# An antibody Fv against a DUF3568 protein from Emticicia

Target, a DUF3568 domain-containing protein: MKKLCNLFLISALGLVFFSSCENKGDISISHSETHDLYKFTARYPERFTKEVQQYLDEELENESDFSFENARLDADMVLDNKMAFYIRMYPGSLKIEMDKTKNSYENYARMKKMGEGLGKILKDENQ

Starting Fv: VH: QVQLQESGPGLVKPSQTLSLTCSFSGFSLSSLFTAVGWIRQPSGKGLEWLAHIYYRGRTDYNPSLKSRLTISKDTSKNQVSLKITSVTAADTAVYFCARLGAVFGPIRSWGQGTLVTVSS VL: DIQMTQSTSSLSASVGDRVTITCRASQSIEFLLNWYQQKPGKAVKLLIYWASTLRSGVPSRFSGSGSGTDYTLTISSLQQEDFATYFCQQSYDDALTFGQGTKLEIK

Predicted starting complex, target first:
């Protein structure tokens, strides 16, 4: 079932939560953000798994021998540019959580744009 | 190793349609997150992005030129083509084919360019 | 369209000099700023993307910085092969735009 949803929350501590999700066919994309945390979740047909992994490799361009290709992940990562995030990745499934207090604003902006770009392409593919 | 090569007419008369073809290797336009596109540079001047196309046919065009541009692909031949209608002397430039990454990504690889002159 | 301005069109320098090239966007582009090197007879080369990320294989004397609307490319110690034209380009908007270029010439 495809759904497009937006959720706007205000917590008792005055934090503003915004959650946006978009569902089309077998594709589900969700962004949520609090003051300290950015989350991105994507579900997609398993046949796109390799291409999503290659996208992460190209967008993050990590200098180590590590590649997201064929990876199954449930781990905290720190890249050479000190970008730090939690990633859970399985065929057809990607979740990223970034603690904004452990990252420069530049690294947070980069991760957010990476998630937006992924969602935009996956949405167009399903059409 | 990524390679892109432009092929064009060299000389085109005013009011005609300019047709360019990019043949590439070292990557496939069958990847969801790869685009191929065109940038031009008039002599002694800056670079101007024209258009690009993705695997599923999503296209983006320079808004100032959109009414005159058509980009298309032949995925089986690893080719991308650009047409520019109603050309004038202002369309005289070196035309570059390029591989773009993701939506917000940089232009990662460029061809050597091909000169097109619009002259009567 | 987002206008990209490189205020200096030509710059003279000597081997060993530290050189800074500036680029300004007409609105904030959130680090989506790329730098390219163009030499006669050679393909245009990506140097830096995401404002400060050095492309693999590009010498470490190149660096990028900036935020919001103001970005810079720095070459810490010029080499003979660095004499070229340098362009900035934004990929924040669907309509990609370039600065007009800065030609770095031997003094």

The site was largely helical. It combined a hydrophobic patch (Phe48, Val52, Tyr55, Leu118, Ile121), an acidic stretch (Glu58, Glu59, Glu61) and a helix face bearing Tyr105, Glu106, Arg110 and Lys113. Target residues appear without a prefix, while H: and L: mark the antibody's heavy and light chains, each numbered sequentially.

All structures and changes in binding were predicted, not measured. Each design was compared with its parent sequence, the best so far, and only improvements were carried forward.

## The hydrophobic patch and its borders

Design 1 was H:Phe33→Tyr + L:Trp50→Asn + L:Tyr92→His. The phenylalanine had nestled among Glu51, Val52, Tyr55, Leu118 and Ile121, the tryptophan had covered Ala109, Arg110 and Lys113, and the tyrosine had touched Lys113. These substitutions were expected to weaken the complex. H:Tyr33 shifted to Gln54, Tyr55 and Glu58, perhaps because its hydroxyl suited the patch poorly, and both light-chain replacements made only glancing contact.

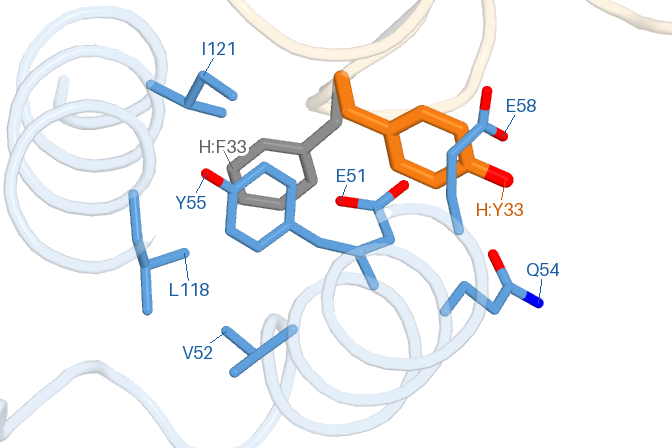
H:Phe33→Tyr, with the old side chain gray, the new one orange and target residues, including Val52, Tyr55 and Ile121, blue. Only one of the repeated predictions is pictured each time, with dashes for its possible hydrogen bonds; the description keeps to bonds found in a majority of the models.

Design 2 combined H:Arg58→Ser + L:Leu32→Ile + L:Arg55→Glu. H:Arg58 had paired with Asp124 near Lys120, the leucine had rested on Lys113, and L:Arg55 had grazed Glu61. If these changes were made, predicted binding would be compromised. The isoleucine kept its contact and L:Glu55 hydrogen-bonded to Asn62, but the Asp124 salt bridge disappeared and L:Tyr49 released Glu61. Either loss could have mattered.

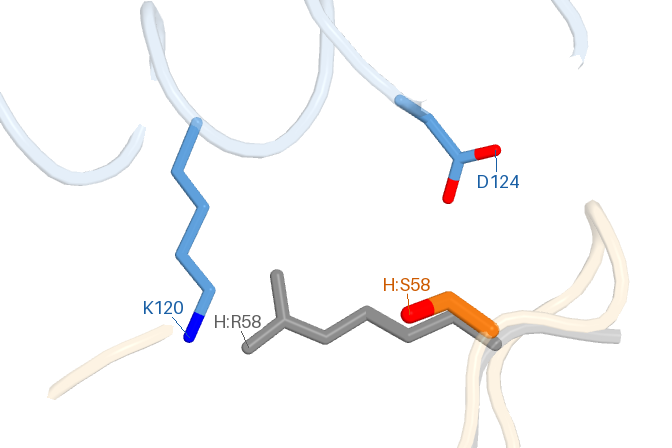
H:Arg58→Ser beside Lys120 and Asp124.

In design 3, H:Ser31→Asn + H:Pro106→Tyr replaced a serine that brushed Glu51 and a proline with no lasting contact. The predicted effect was an improvement, and this became the parent sequence. H:Asn31 lay against Glu51 and hydrogen-bonded to Gln54, while H:Tyr106 both packed against Glu59 and hydrogen-bonded to it. Longer polar side chains apparently put two underused positions to work, though their shares were not separated.

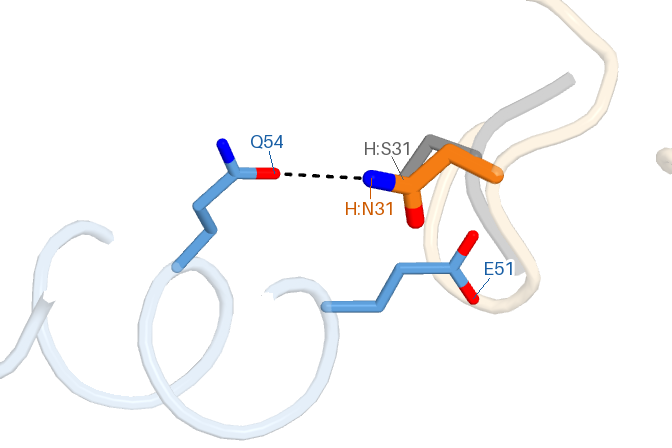
H:Ser31→Asn with Glu51 and Gln54.

## The acidic stretch and neighboring helices

Design 4 introduced H:Tyr106→Trp + L:Glu30→Lys + L:Ser56→Arg. The tyrosine had bonded to Glu59, the glutamate had skimmed Lys113, and the serine's backbone had bonded to Glu61. The combination was expected to weaken the complex greatly. H:Trp106 still touched Glu59 but lacked the hydrogen bond, L:Lys30 found no partner, and L:Arg56 kept Glu61 while adding a bond to the Asn62 backbone. The missing hydroxyl and a positive charge near Lys113 were plausible costs.

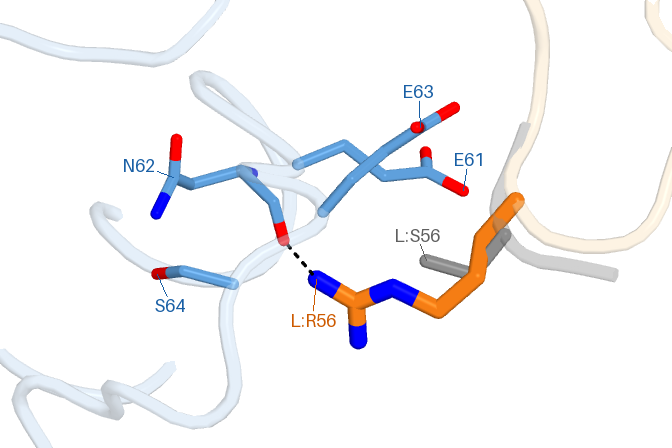
L:Ser56→Arg alongside Glu61, Asn62, Glu63 and Ser64.

Design 5, H:Phe104→Val + L:Phe31→Gly, changed two rings, the first lying against Glu59, Lys113 and Met114, the second against Tyr105 and Glu106. With both replaced, modelled binding was severely compromised. Valine made no stable contact, glycine scarcely reached Glu106, and H:Arg108 lost its salt bridge to Glu58. The smaller residues presumably could not cover the same surface.

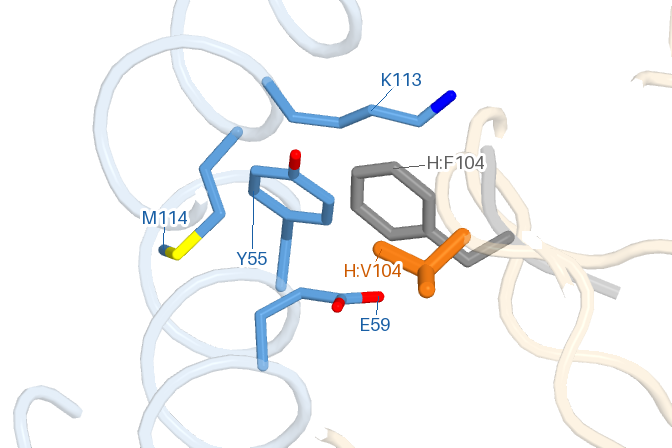
H:Phe104→Val among Tyr55, Glu59, Lys113 and Met114.

Design 6 was H:Ser30→Arg + H:Asn31→Leu. The serine had only grazed Glu51, whereas the asparagine had engaged Glu51 and Gln54. The computed effect was a reduction in binding. Arginine gained nothing, and leucine retained Glu51 but could not hydrogen-bond to Gln54, a likely cost. The salt bridge from H:Arg108 to Glu58 also lapsed.

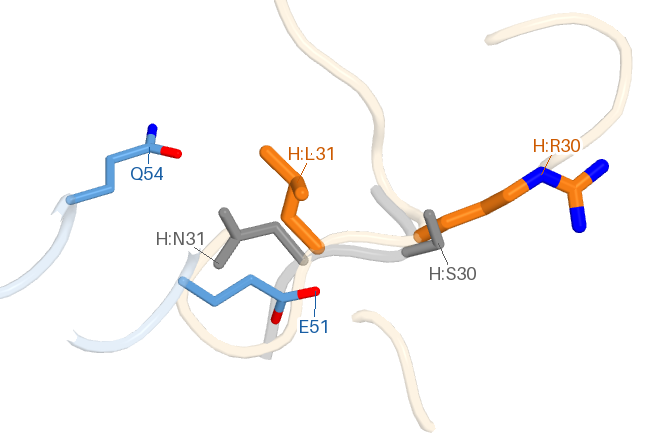
H:Ser30→Arg + H:Asn31→Leu near Glu51 and Gln54.

Design 7 carried H:Leu32→Tyr + H:Val103→Ser + H:Phe104→Trp. The leucine had contacted Phe48 and Glu51; the valine Tyr55, Gly117 and Ile121; and the phenylalanine Glu59, Lys113 and Met114. A much weaker complex was expected. H:Tyr32 reached Phe48, Leu122 and Glu125, H:Ser103 bonded to Glu59, and H:Trp104 moved to Lys120. This rearrangement suggested that CDR-H3, the third heavy-chain binding loop, had lost its hydrophobic seating.

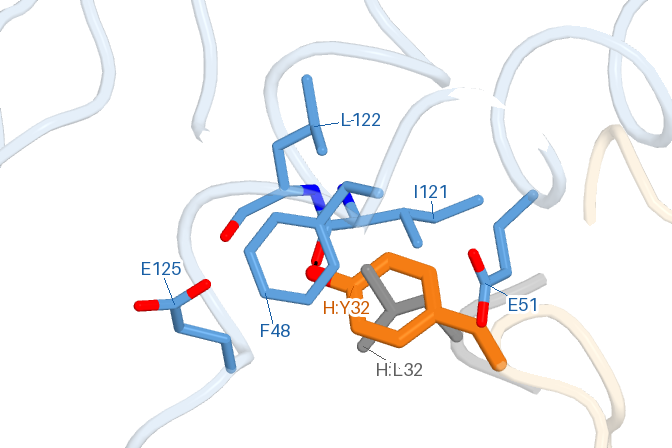
H:Leu32→Tyr with Phe48, Glu51, Leu122 and Glu125.

## The surface around Arg110 and Lys113

In design 8, L:Phe31→His + L:Trp50→Glu exchanged the rings that met Tyr105 and Glu106, and Arg110 and Lys113, respectively. If both were replaced, predicted binding would be badly compromised. The Fv could not be placed reliably on the target, so no new contacts could explain the result, although reduced aromatic packing was a possible cause.

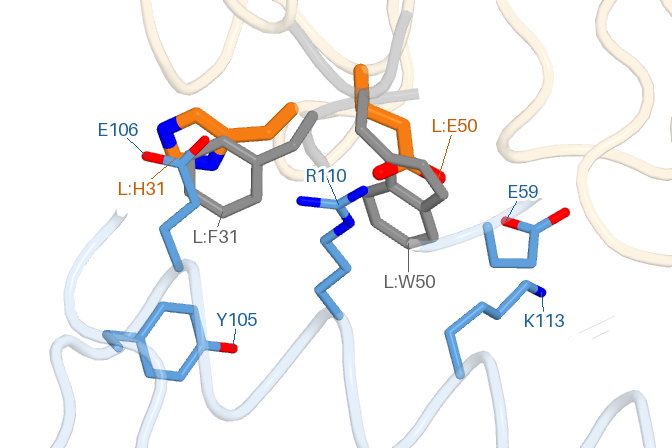
L:Phe31→His + L:Trp50→Glu with Tyr105, Glu106, Arg110 and Lys113.

Design 9 was H:Tyr106→Glu + L:Glu30→Ser + L:Leu32→Val. The tyrosine had held Glu59, while Lys113 had been touched lightly by the glutamate and more fully by the leucine. Judged against the parent sequence, predicted binding was reduced. Neither light-chain replacement kept a steady contact, and H:Glu106 sat close to Glu58 and Glu59, where its carboxylate was probably repelled.

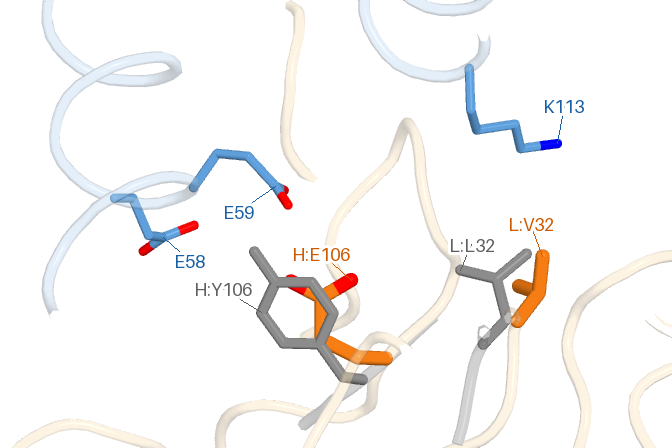
H:Tyr106→Glu + L:Leu32→Val with Glu58, Glu59 and Lys113.

Design 10 combined H:Arg108→Val + L:Phe31→Lys + L:Trp50→Thr. The arginine had formed salt bridges with Glu58 and Glu61, and the two rings had covered Tyr105, Glu106, Arg110 and Lys113. The substitutions were expected to weaken the complex sharply. No dependable binding geometry emerged; removing ion pairs and aromatic surface together may have left too little to orient the Fv.

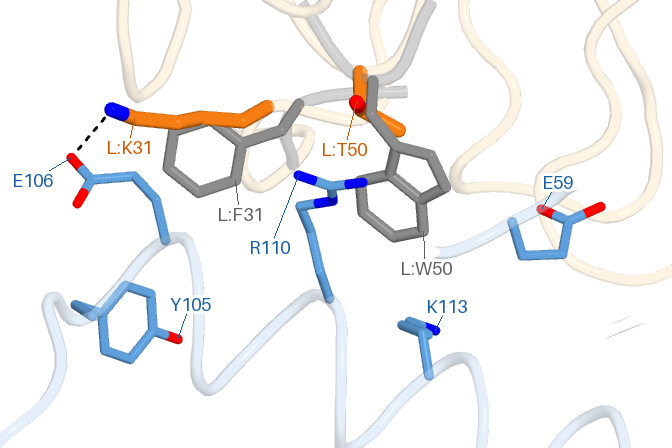
L:Phe31→Lys + L:Trp50→Thr with Tyr105, Glu106, Arg110 and Lys113.

Design 11, H:Asn31→Arg + L:Leu32→Tyr + L:Trp50→Arg, altered the asparagine at Glu51 and Gln54, the leucine at Lys113 and the tryptophan at Arg110 and Lys113. With these changes, modelled binding was compromised. H:Arg31 kept the Gln54 bond and L:Tyr32 stayed on Lys113. L:Arg50 bonded to the Glu59 backbone but pressed against Arg110, and H:Tyr106 lost Glu59. Both the like charges and that loss may have contributed.

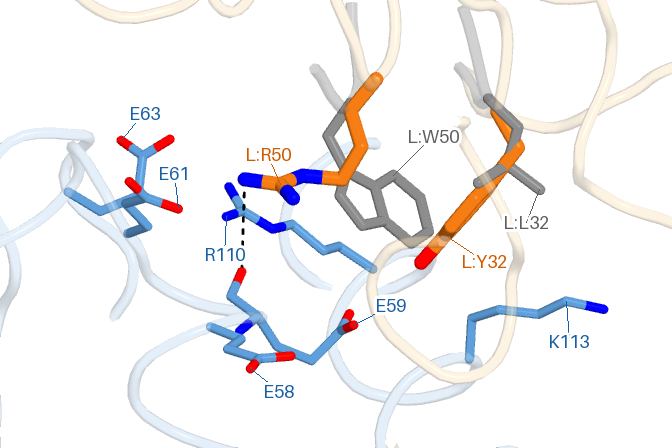
L:Leu32→Tyr + L:Trp50→Arg near Glu59, Arg110 and Lys113.

## Partners of Glu58, Glu59 and Glu61

Design 12 introduced H:Gly101→Ser + L:Arg55→Lys + L:Asp94→Asn. The arginine had brushed Glu61, and the other two had no persistent contact in the parent sequence. The predicted effect was an improvement, and all three were retained. H:Ser101 hydrogen-bonded to Glu59, L:Lys55 formed a salt bridge with Glu61, and H:Arg108 traded Glu61 for Glu59, while L:Asn94 stayed free. Fuller pairing of the acidic stretch was the likely benefit.

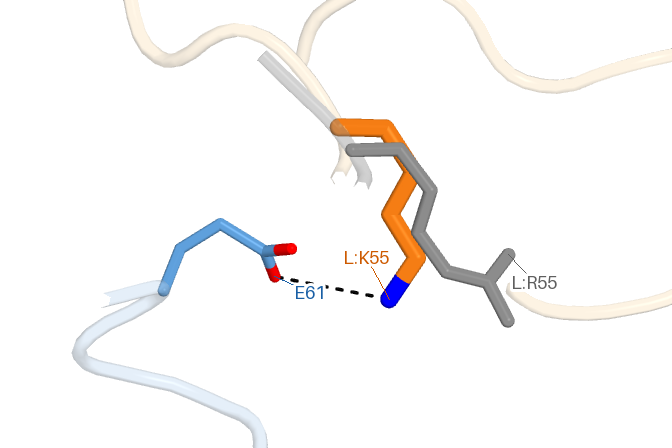
L:Arg55→Lys beside Glu61.

Design 13 was H:Tyr55→Ser + H:Arg99→Gln + L:Leu32→Ala. The tyrosine had lacked a regular partner, the arginine had paired with Glu58, and the leucine had leaned on Lys113. The set was expected to strengthen the complex, and it became the parent sequence. None of the new residues held the target steadily. Elsewhere H:Arg56 settled against Asp124 and H:Arg58 no longer crowded Lys120, but the contacts did not clearly explain the gain.

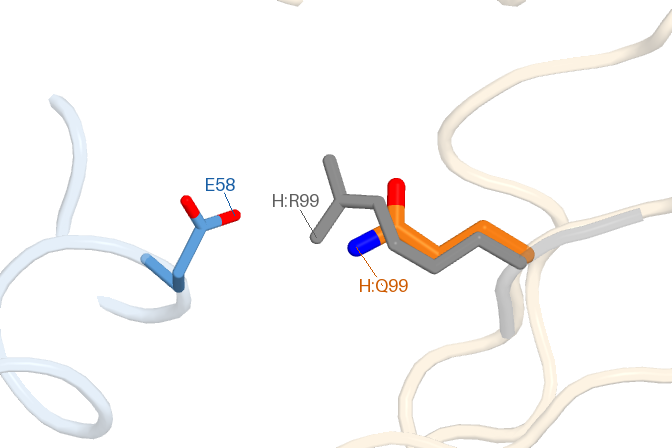
H:Arg99→Gln beside Glu58.

## The target's C-terminal loop and the light-chain rim

Design 14 carried H:Arg56→Gln + L:Ser52→Arg + L:Ser56→Arg. The arginine had bonded to the backbone of Leu122 and Asp124, and the serines to Glu106 and Glu61, respectively. If these substitutions were made, predicted binding would be essentially untouched. H:Gln56 merely rested on Asp124 and L:Arg56 loosened from Glu61, but L:Arg52 gained a salt bridge to Glu106, possibly offsetting those losses.

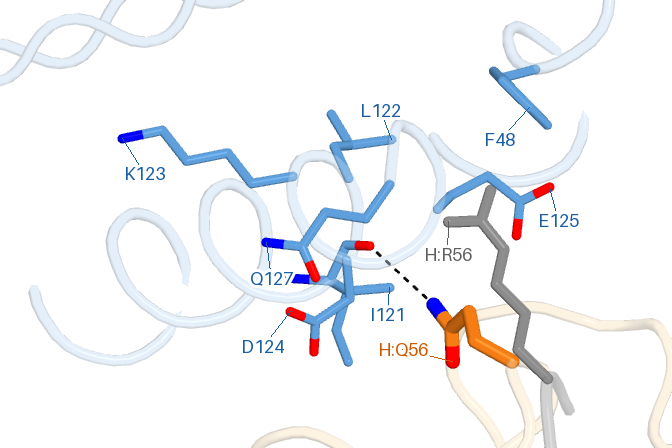
H:Arg56→Gln near Leu122, Asp124 and Glu125.

Design 15 combined H:Leu32→Ile + H:Arg56→Gln + L:Phe31→Tyr. The leucine had met Phe48 and Glu51; the arginine Leu122 and Asp124; and the phenylalanine Tyr105, Glu106 and Ala109. The computed effect was about neutral. H:Ile32 lay against Phe48, Ile121 and Glu125, H:Gln56 hydrogen-bonded to Glu125, and L:Tyr31 retained Tyr105 and Glu106. Each apparently preserved enough of its predecessor's chemistry.

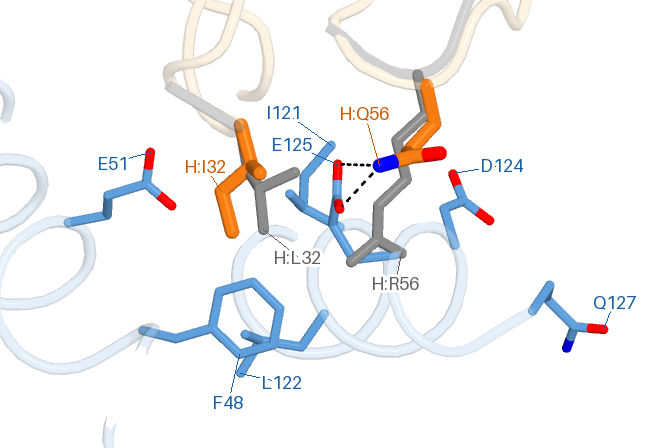
H:Leu32→Ile + H:Arg56→Gln with Phe48, Ile121, Asp124 and Glu125.

Design 16 was H:Ser30→Lys + L:Glu30→Ile + L:Trp50→Asn. The serine had skimmed Glu51, the glutamate had bonded to Tyr105, and the tryptophan had covered Ala109, Arg110 and Lys113 while bonding to the Glu106 backbone. The changes were expected to leave the complex about as strong. All three replacements made only marginal contact. A new bond from the L:Ser91 backbone to Lys113 may have compensated, though it hardly explained such tolerance.

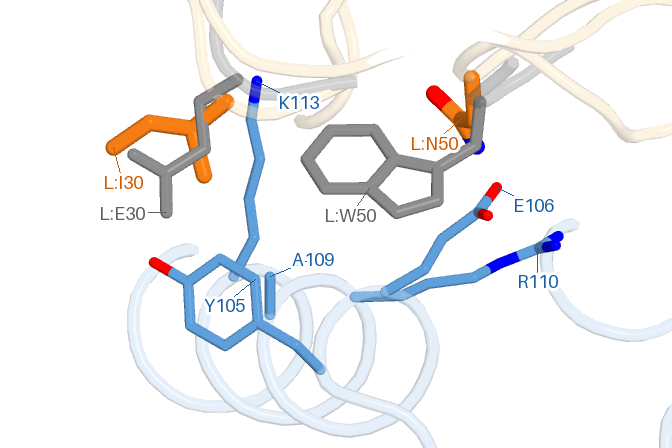
L:Glu30→Ile + L:Trp50→Asn with Tyr105, Glu106, Ala109, Arg110 and Lys113.

## The whole interface

Design 13, which accumulated the substitutions of designs 3, 12 and 13, was the best overall and was predicted to bind far better than the starting Fv.

Its sequence: VH: QVQLQESGPGLVKPSQTLSLTCSFSGFSLSNLFTAVGWIRQPSGKGLEWLAHIYSRGRTDYNPSLKSRLTISKDTSKNQVSLKITSVTAADTAVYFCAQLSAVFGYIRSWGQGTLVTVSS VL: DIQMTQSTSSLSASVGDRVTITCRASQSIEFALNWYQQKPGKAVKLLIYWASTLKSGVPSRFSGSGSGTDYTLTISSLQQEDFATYFCQQSYDNALTFGQGTKLEIK

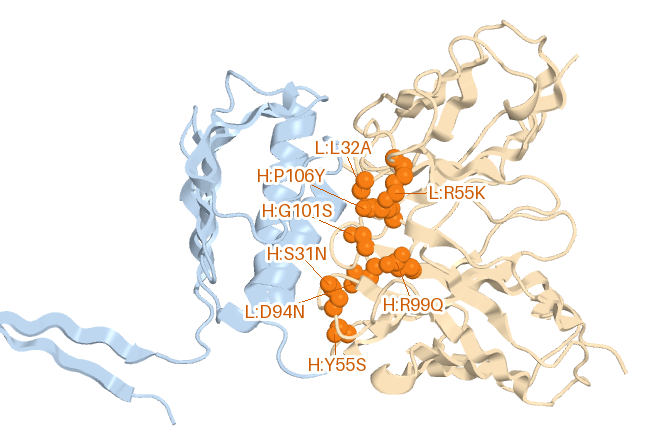
The final complex, with the target pale blue, the binder pale orange and side chains that differ from the start as orange spheres.

The predictions favored a nonpolar core, with H:Phe33 in the hydrophobic patch, H:Val103 and H:Phe104 beside it, and phenylalanine or tyrosine at L:31 against Tyr105 and Glu106. Around this core they favored hydrogen-bond donors and suitably placed cations: H:Asn31 for Gln54, H:Ser101 and H:Tyr106 for Glu59, and H:Arg108 and L:Lys55 for the acidic stretch. Not every contact was required, since H:Arg99, H:Arg56, L:Leu32 and even L:Trp50 could be replaced in some combinations without predicted loss.

They disfavored designs that put a carboxylate beside Glu58 and Glu59, set an arginine against Arg110, added polarity to the heavy-chain core, resized H:Phe104 or removed the six-membered ring at L:31. Because substitutions always came in groups, each of these preferences remained an inference.